The target is a spore coat protein from Shewanella, or possibly one domain of it: MKDITTAESVYLSLKAMERAVQAFADVADDWCEDDPKQALVQLLSENLTQQLQAHQQAVYGALSSIQPLAAA

The starting binder is a nanobody (VHH): QVQLQESGGGLVQAGGSLRLSCAASGNSISDYNVGWYRQAPGKERELVASILTTGRTVYADSVKGRFTISRDNAKNTVYLQMNSLKPEDTAVYYCAANRGIVYGRGRIPESQMDYWGQGTQVTVSS

Predicted complex (target, then binder):
Amino acid sequence: MKDITTAESVYLSLKAMERAVQAFADVADDWCEDDPKQALVQLLSENLTQQLQAHQQAVYGALSSIQPLAAA
Amino acid sequence: QVQLQESGGGLVQAGGSLRLSCAASGNSISDYNVGWYRQAPGKERELVASILTTGRTVYADSVKGRFTISRDNAKNTVYLQMNSLKPEDTAVYYCAANRGIVYGRGRIPESQMDYWGQGTQVTVSS
Repeated sequence: MKDITTAESVYLSLKAMERAVQAFADVADDWCEDDPKQALVQLLSENLTQQLQAHQQAVYGALSSIQPLAAA
Repeated sequence: QVQLQESGGGLVQAGGSLRLSCAASGNSISDYNVGWYRQAPGKERELVASILTTGRTVYADSVKGRFTISRDNAKNTVYLQMNSLKPEDTAVYYCAANRGIVYGRGRIPESQMDYWGQGTQVTVSS
């Protein structure tokens, strides 16, 4: 937990997750409005975005409480 | 965090070209959605173009076909290539960055942008 390389690895993993969630948001944005599944696709994307934000807060909170230097 | 510095502005005649640069420091620009905004005197600031972390690009209708946004990760810089410039393009141009998830087909509201450059003046004479 004092390992800066481990903190960097967690940070890079979160960045990769952010890009993946953005890619799904792009898919939801382009989903055909006439498709009966459009509302579901949008809902799933927004829920995933909310879960990502909650996960980021939990990870940064845990790192901050154990090793304040790891808090972003 | 990320610091942004615009460059490449200046005076150019109508029909000419300019390339604006937004150099980032402190973090990798590839991790941010980046937008160019402009503000003419007496007008509200408006989105000109954006590039998302996924590479998706969006342009305002008024510049589509004339401006191109691009990103060079090796130079940590986002560019706005402006061709066929018109007097109506005269404004202060700002680059801005955000690290959130963007909806609205890449049209990022300026209120969502967390980091801003200082601006560079572009003046297009007739």

The site lies on the target's helices. One stretch runs from E8 to D30, with the basic K15 and R19 near one end, Q22 in the middle and the acidic D26, D29 and D30 at the other. A second runs from Q42 to Y60. The nanobody reaches them with its three binding loops, CDR1, CDR2 and CDR3.

Residues are numbered sequentially along each chain, not by an antibody scheme. Mutations are always in the binder, and each trial is made on, and compared with, the best design so far, called the template. All structures and effects on binding here are a model's predictions, plausible but not measured.

Trial 1 makes R107S/M113L in CDR3, where neither old residue has a steady contact with the target. The pair is predicted to weaken binding. The new residues make no steady contact either, and the binder's R99 gains packing against target K15. These contacts do not explain the loss, and the starting design remains the template.

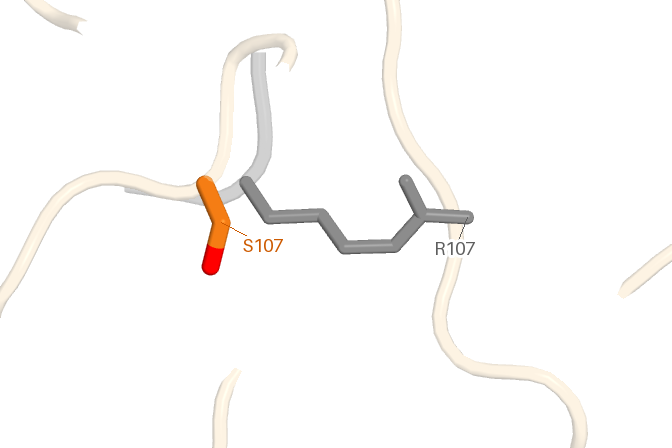
R107S, with no target residue near enough to draw; in close-ups the old side chain is gray, the new one orange and target residues blue. Throughout, dashed lines are the polar contacts of just the one model drawn; a bond that most other predictions lack is treated as absent in the text.

Trial 2 makes N27R in CDR1 and R99Q/G100R/Y103R in CDR3. N27 has no steady contact, R99 forms a salt bridge with target E18, and G100 grazes target Q22. Y103 packs against the target's A25, S45 and E46 and hydrogen-bonds to S45, T49 and the backbone of E46. Together the mutations are predicted to strengthen binding, and all four enter the template.

R27 now packs on target Y11. Q99 gives up the salt bridge but packs on and hydrogen-bonds to target Y60, while its backbone bonds to target Q56. R100 still only grazes Q22. R103 keeps the packing on target A25, pairs with D29 and hydrogen-bonds to Q42 and S45. Elsewhere, the binder's D31 trades its salt bridge to target K15 for a backbone hydrogen bond. Arginine plausibly suits position 103 because it brings both positive charge and hydrogen-bond donors to an acidic, polar patch, but no single mutation can be given the credit.

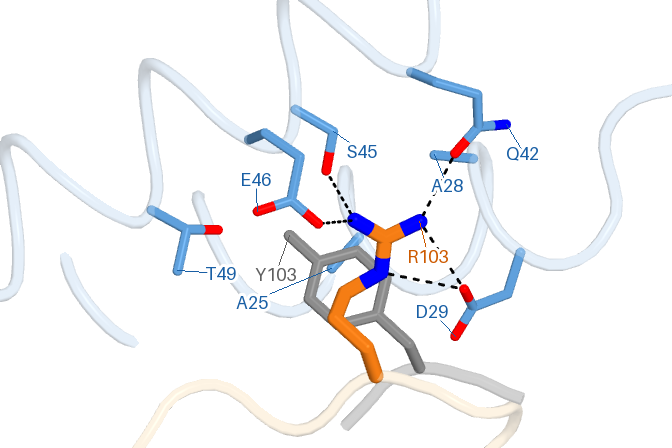
Y103R among target A25, D29, Q42, S45, E46 and T49.

Trial 3 makes R27K/G104Q. R27 packs on target Y11, and the backbone of G104, in CDR3, hydrogen-bonds to target D29. The variant is less likely to bind, by the model, and is set aside. K27 still packs on Y11, but Q104 only brushes D29. The binder's R103 loses its hold on target A25 and D29, and its R56 picks up a salt bridge to D29. A side chain at 104 may disturb a backbone arrangement that glycine allows.

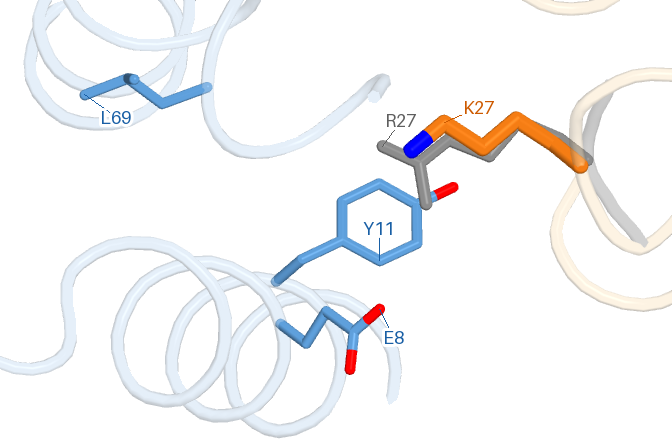
R27K beside target E8 and Y11.

Trial 4 makes R27K/Y32K/I101L/R103Y. In CDR1, R27 packs on target Y11 and Y32 grazes it. In CDR3, I101 lies against the target's E18, V21, Q22, T49 and L52, and R103 holds target D29, Q42 and S45. This set is predicted to be very harmful. The model cannot place the binder with confidence, so there are no new contacts to read. Tyrosine served at 103 in the starting design, so the cause may lie in the combination, or in leucine's different branching at 101.

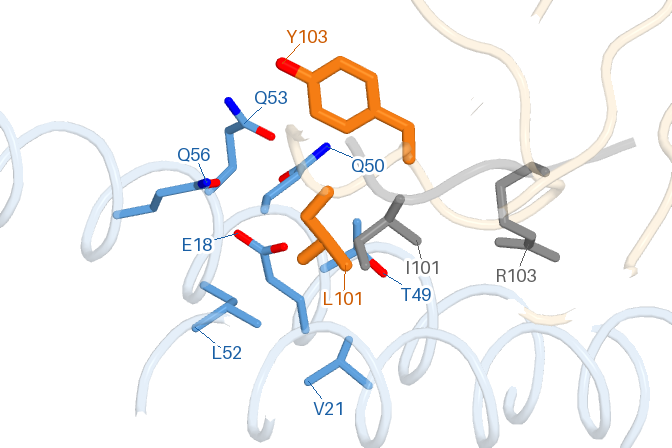
I101L and R103Y with target E18, V21, T49, L52 and Q56.

Trial 5 combines R27M with L52D/T54V/R56Y in CDR2. R27 rests on target Y11 and the binder's L52 on target Q22. T54 packs on target Q22 and A23 and hydrogen-bonds to D26, while R56 forms salt bridges with target D26 and D30. Predicted binding weakens sharply, and no reliable pose emerges. Adding an acid while removing a hydroxyl and a positive charge probably makes CDR2 a poor match for this acidic surface.

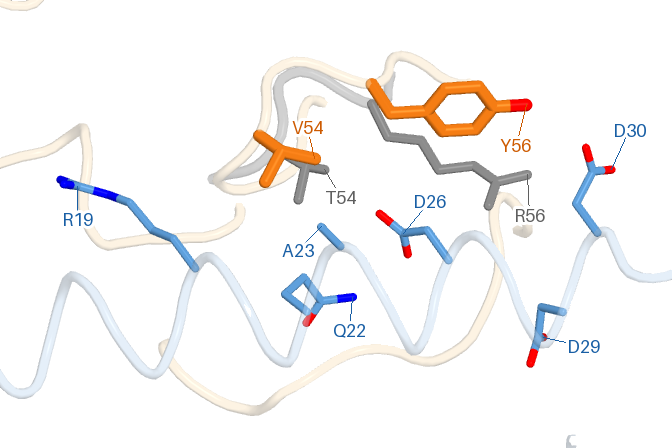
T54V and R56Y facing target Q22, A23, D26 and D30.

Trial 6 makes D31G/R105K. D31, in CDR1, packs on target K15, bonds to it through the backbone and forms a salt bridge with target R19. R105, in CDR3, packs on and hydrogen-bonds to target D29 and forms a salt bridge with D30. The pair is predicted to be helpful, and both mutations join the template.

G31 keeps the backbone bond to target K15, and K105 keeps its backbone bond and packing at target D29. Both salt bridges are gone, while the binder's Q99 gains a hydrogen bond to K15. Perhaps removing the aspartate lets K15 settle toward Q99, though the two mutations are not tested apart. Exposed salt bridges often contribute little, since water already stabilizes their charges well.

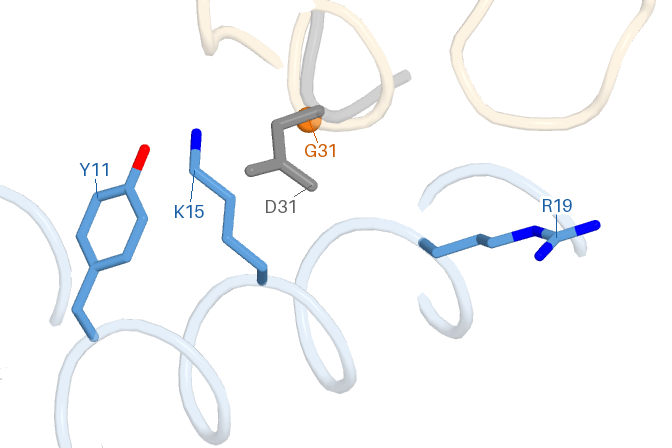
D31G near target Y11, K15 and R19.

Trial 7 makes G31N/L52F. The G31 backbone bonds to target K15, and the binder's L52 packs on target Q22. By the model, this variant is far less likely to bind, and its placement is uncertain. The phenylalanine ring may crowd Q22. Size alone is a weak explanation at 31, where the similarly sized aspartate fitted earlier.

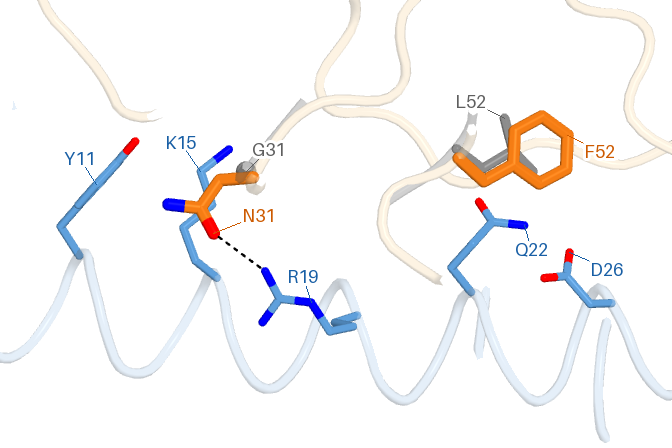
G31N and L52F with target K15, R19, Q22 and D26.

Trial 8 makes R27T/G31Y/T54S/I101N. In the present template, R27 pairs with target E8 as well as packing on Y11. G31 bonds to target K15, T54 lies against target Q22, A23 and D26, and I101 covers the target's V21, Q22, T49 and L52. The mutations are predicted to weaken binding greatly, leaving no trustworthy pose. Putting a polar amide against a largely nonpolar patch at 101 is one likely cost among several.

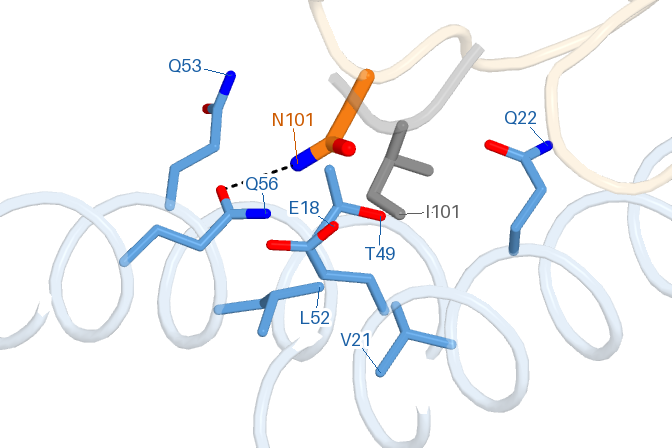
I101N amid target V21, Q22, T49 and L52.

Trial 9 makes G31P/L52M, replacing the glycine that bonds to target K15 and the leucine that rests on target Q22. The predicted harm is large, and the binder finds no dependable position. Proline restricts the backbone and lacks an amide hydrogen, which could reshape CDR1, but the methionine may share the blame.

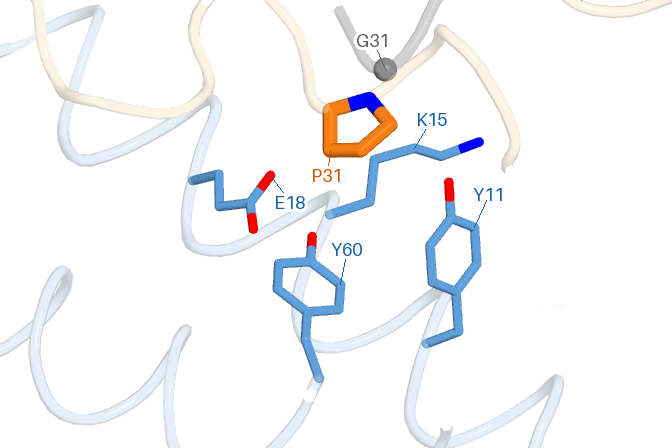
G31P near target Y11, K15 and E18.

Trial 10 makes Y32I/T54S. Y32 only brushes target Y11 and K15, while T54 packs on target Q22, A23 and D26 and hydrogen-bonds to D26. Binding is predicted to become much weaker. Here the model does give a pose, in which I32 has no steady contact and S54 keeps the hydrogen bond but no longer packs on D26. The binder's R27 leaves target E8 and sits close to the like-charged K15, and Q99 loses its bond to target Q56 and its packing on Y60. Y32 may support the surrounding loops despite its light contact, although the loss of threonine's methyl group could matter too.

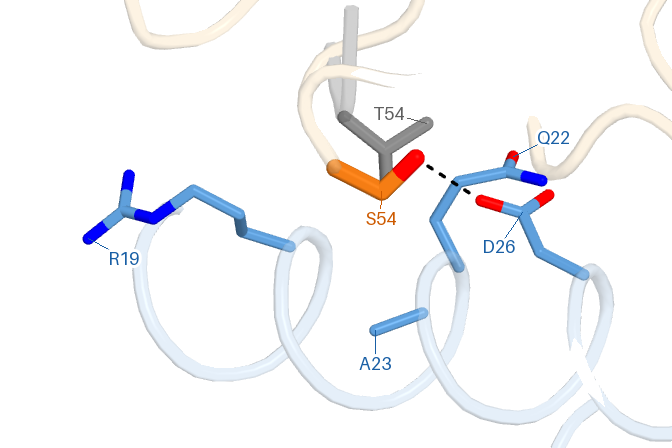
T54S against target R19, Q22, A23 and D26.

Trial 11 makes N33L/Q99P. N33, in CDR1, grazes target Q22, while Q99 links the target's K15, Q56 and Y60. The model rates the variant much less likely to bind and cannot settle on a pose. Proline cannot reproduce glutamine's side-chain hydrogen bonds and may also bend the start of CDR3.

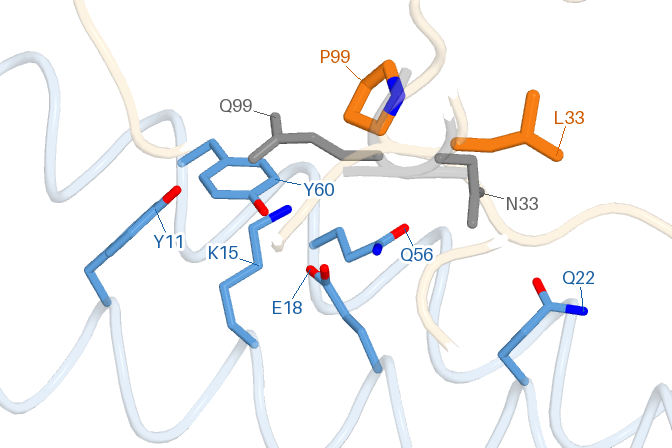
Q99P and N33L with target K15, Q22, Q56 and Y60.

Trial 12 makes G26Y/R27L/I101L/R103V. The binder's G26 has no steady contact, R27 holds target E8 and Y11, I101 covers the patch around target V21, and R103 bonds to target D29, Q42 and S45. The combination is predicted to be severely harmful, with no credible pose. Nonpolar side chains at 27 and 103 give up salt bridges at both ends of the site, which may be part of the reason.

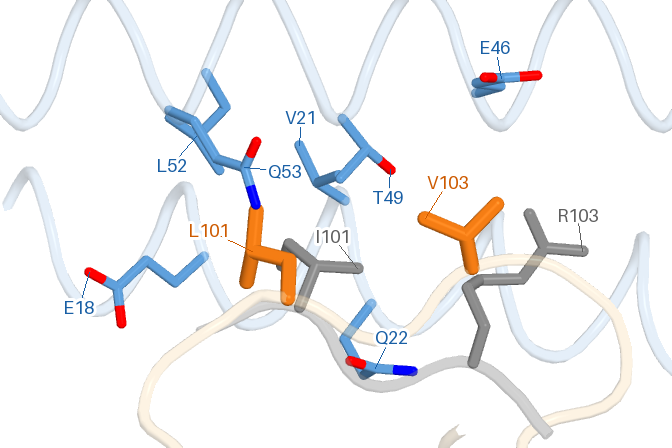
I101L and R103V near target V21, Q22, E46, T49 and L52.

Trial 13 makes G26V/Y32W/T54H/V102Y. G26 is free of steady contacts, Y32 grazes target Y11 and K15, T54 bonds to target D26, and the V102 backbone bonds to target Q22. Predicted binding falls steeply, and the pose is unresolved. Every replacement is larger than the original, so crowding is a reasonable guess.

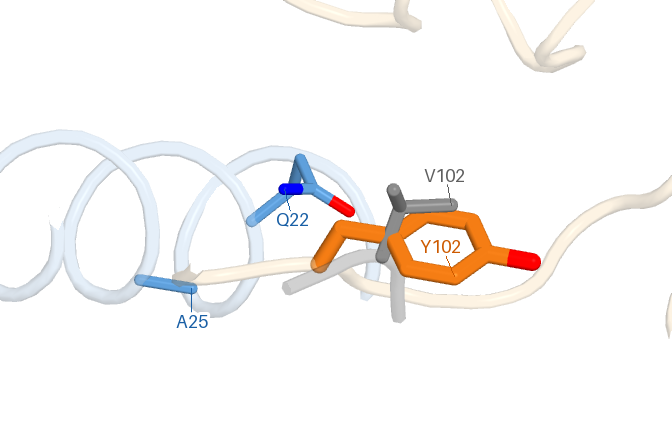
V102Y by target Q22 and A25, overlaid on the template's pose.

Trial 14 makes G26N/N33R/T54I/R103Y. G26 makes no steady contact and N33 brushes target Q22, whereas T54 hydrogen-bonds to target D26 and R103 pairs with target D29. These changes are predicted to weaken binding heavily, and the model loses confidence in the complex. Isoleucine lacks the hydroxyl and tyrosine the charge, so both acids probably lose a partner.

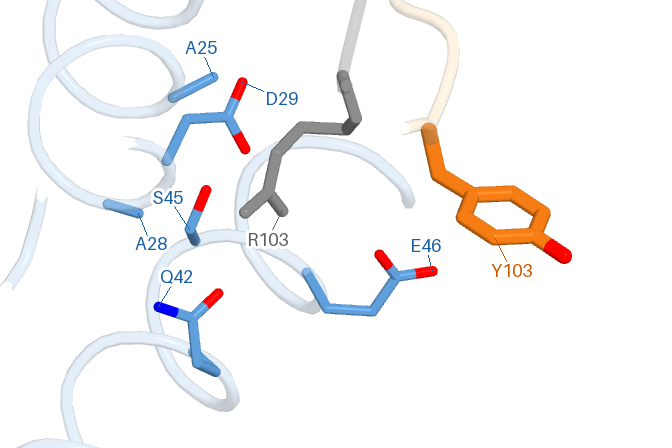
R103Y near target A25, D29, Q42 and S45, overlaid on the template's pose.

Trial 15 makes G26E/Y32H/N33D/G104I. The three CDR1 residues touch the target lightly at most, while the G104 backbone bonds to target D29. The variant is far less likely to bind, by the model, and has no well-defined pose. Isoleucine may strain CDR3 at 104, and two extra acids may be unwelcome near an acid-rich target.

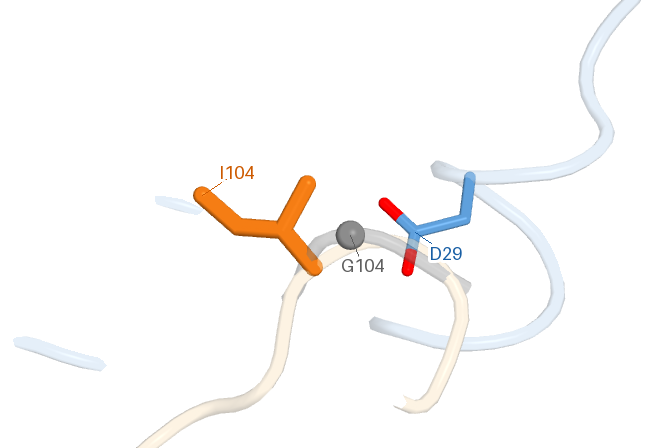
G104I beside target D29, overlaid on the template's pose.

Trial 16 makes Y32M/L52F/T54R/G104S. Y32 skims target Y11 and K15, the binder's L52 and T54 pack on target Q22, and G104 bonds to target D29. A large loss of binding is predicted, with no convincing placement. Arginine at 54 would complement target D26 in charge, but it and the phenylalanine may be too bulky for this close approach.

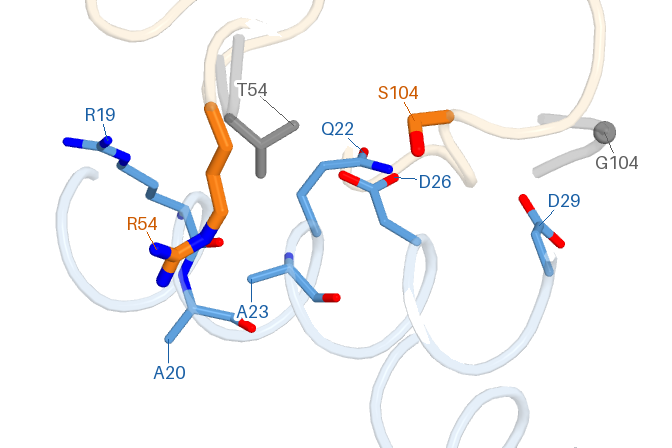
T54R and G104S with target Q22, A23, D26 and D29, overlaid on the template's pose.

Trial 17 makes R27E/L52N/R103L/G104A. R27 pairs with target E8, the binder's L52 rests on target Q22, and R103 and G104 both hold target D29. The set is predicted to be strongly harmful, and no pose can be trusted. Glutamate at 27 would likely repel E8, and leucine at 103 offers D29 no polar partner.

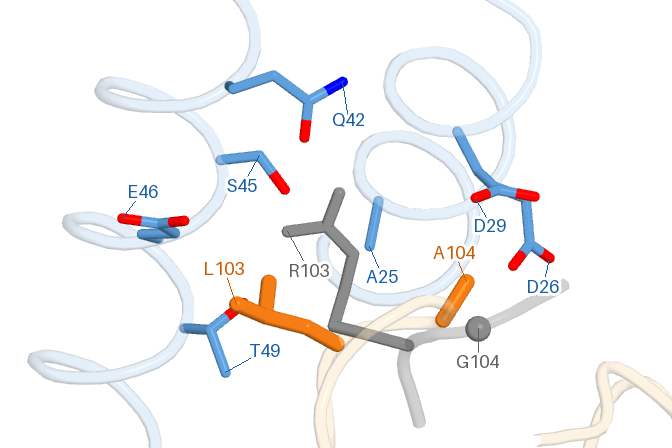
R103L and G104A near target A25, D29, Q42 and S45.

Trial 18 makes R27N/T53I/R56L/R103F. The three arginines pair with target E8, D30 and D29, respectively, and the backbone of T53, in CDR2, bonds to target R19. The model predicts much weaker binding and leaves the binder's position in doubt. Removing so much positive charge opposite the target's acids is a plausible cause.

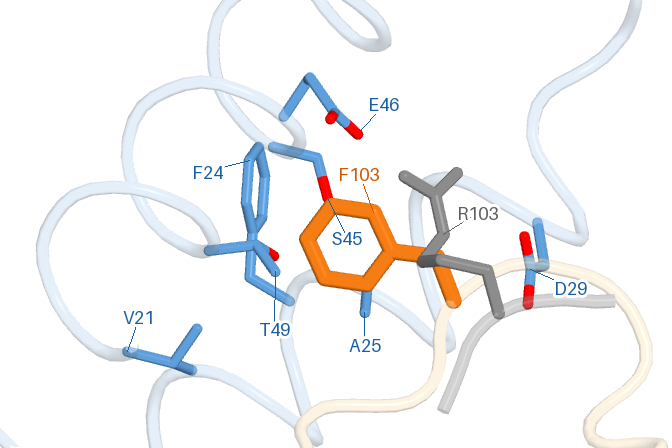
R103F near target A25, D29, S45 and E46, overlaid on the template's pose.

The best design overall is the template from trial 6, carrying N27R/D31G/R99Q/G100R/Y103R/R105K: QVQLQESGGGLVQAGGSLRLSCAASGRSISGYNVGWYRQAPGKERELVASILTTGRTVYADSVKGRFTISRDNAKNTVYLQMNSLKPEDTAVYYCAANQRIVRGKGRIPESQMDYWGQGTQVTVSS

It is predicted to be far more likely to bind than the starting design, though its modelled interface is only moderately confident.

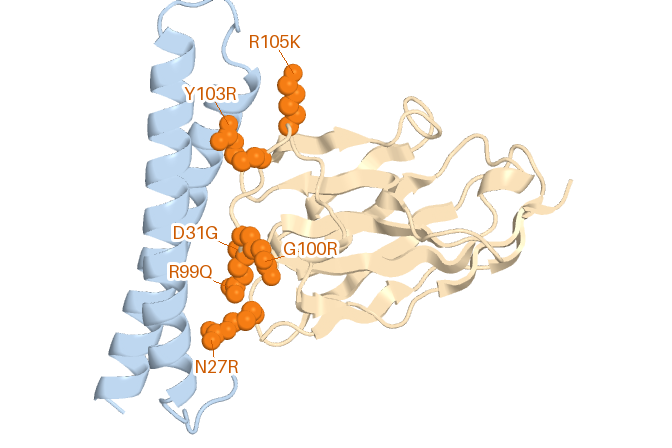
The final complex, with the target pale blue, the binder pale orange and side chains that differ from the start as orange spheres.

What does this target want from a binder? Because every trial changes several residues, the preference at any one position is an inference. The predictions favor positive side chains facing the target's acids: R27 at E8 and Y11, R56 at D26 and D30, and R103 at D29, Q42 and S45, with K105 alongside D29. In the middle they favor compact, closely fitting side chains: I101 on the target's V21, Q22, T49 and L52, and the binder's L52 and T54 on target Q22, with the threonine hydroxyl reaching D26. A neutral, polar Q99 links the target's K15, Q56 and Y60.

The predictions also favor preserving the backbone hydrogen bonds from binder positions 31, 53, 102 and 104, with glycine at 31 and 104, and keeping Y32 despite its slight contact. They count against combinations that add bulk at 52 or 54, put proline at 31 or 99, make 101 polar, or replace the arginines facing the target's acids with neutral or acidic side chains.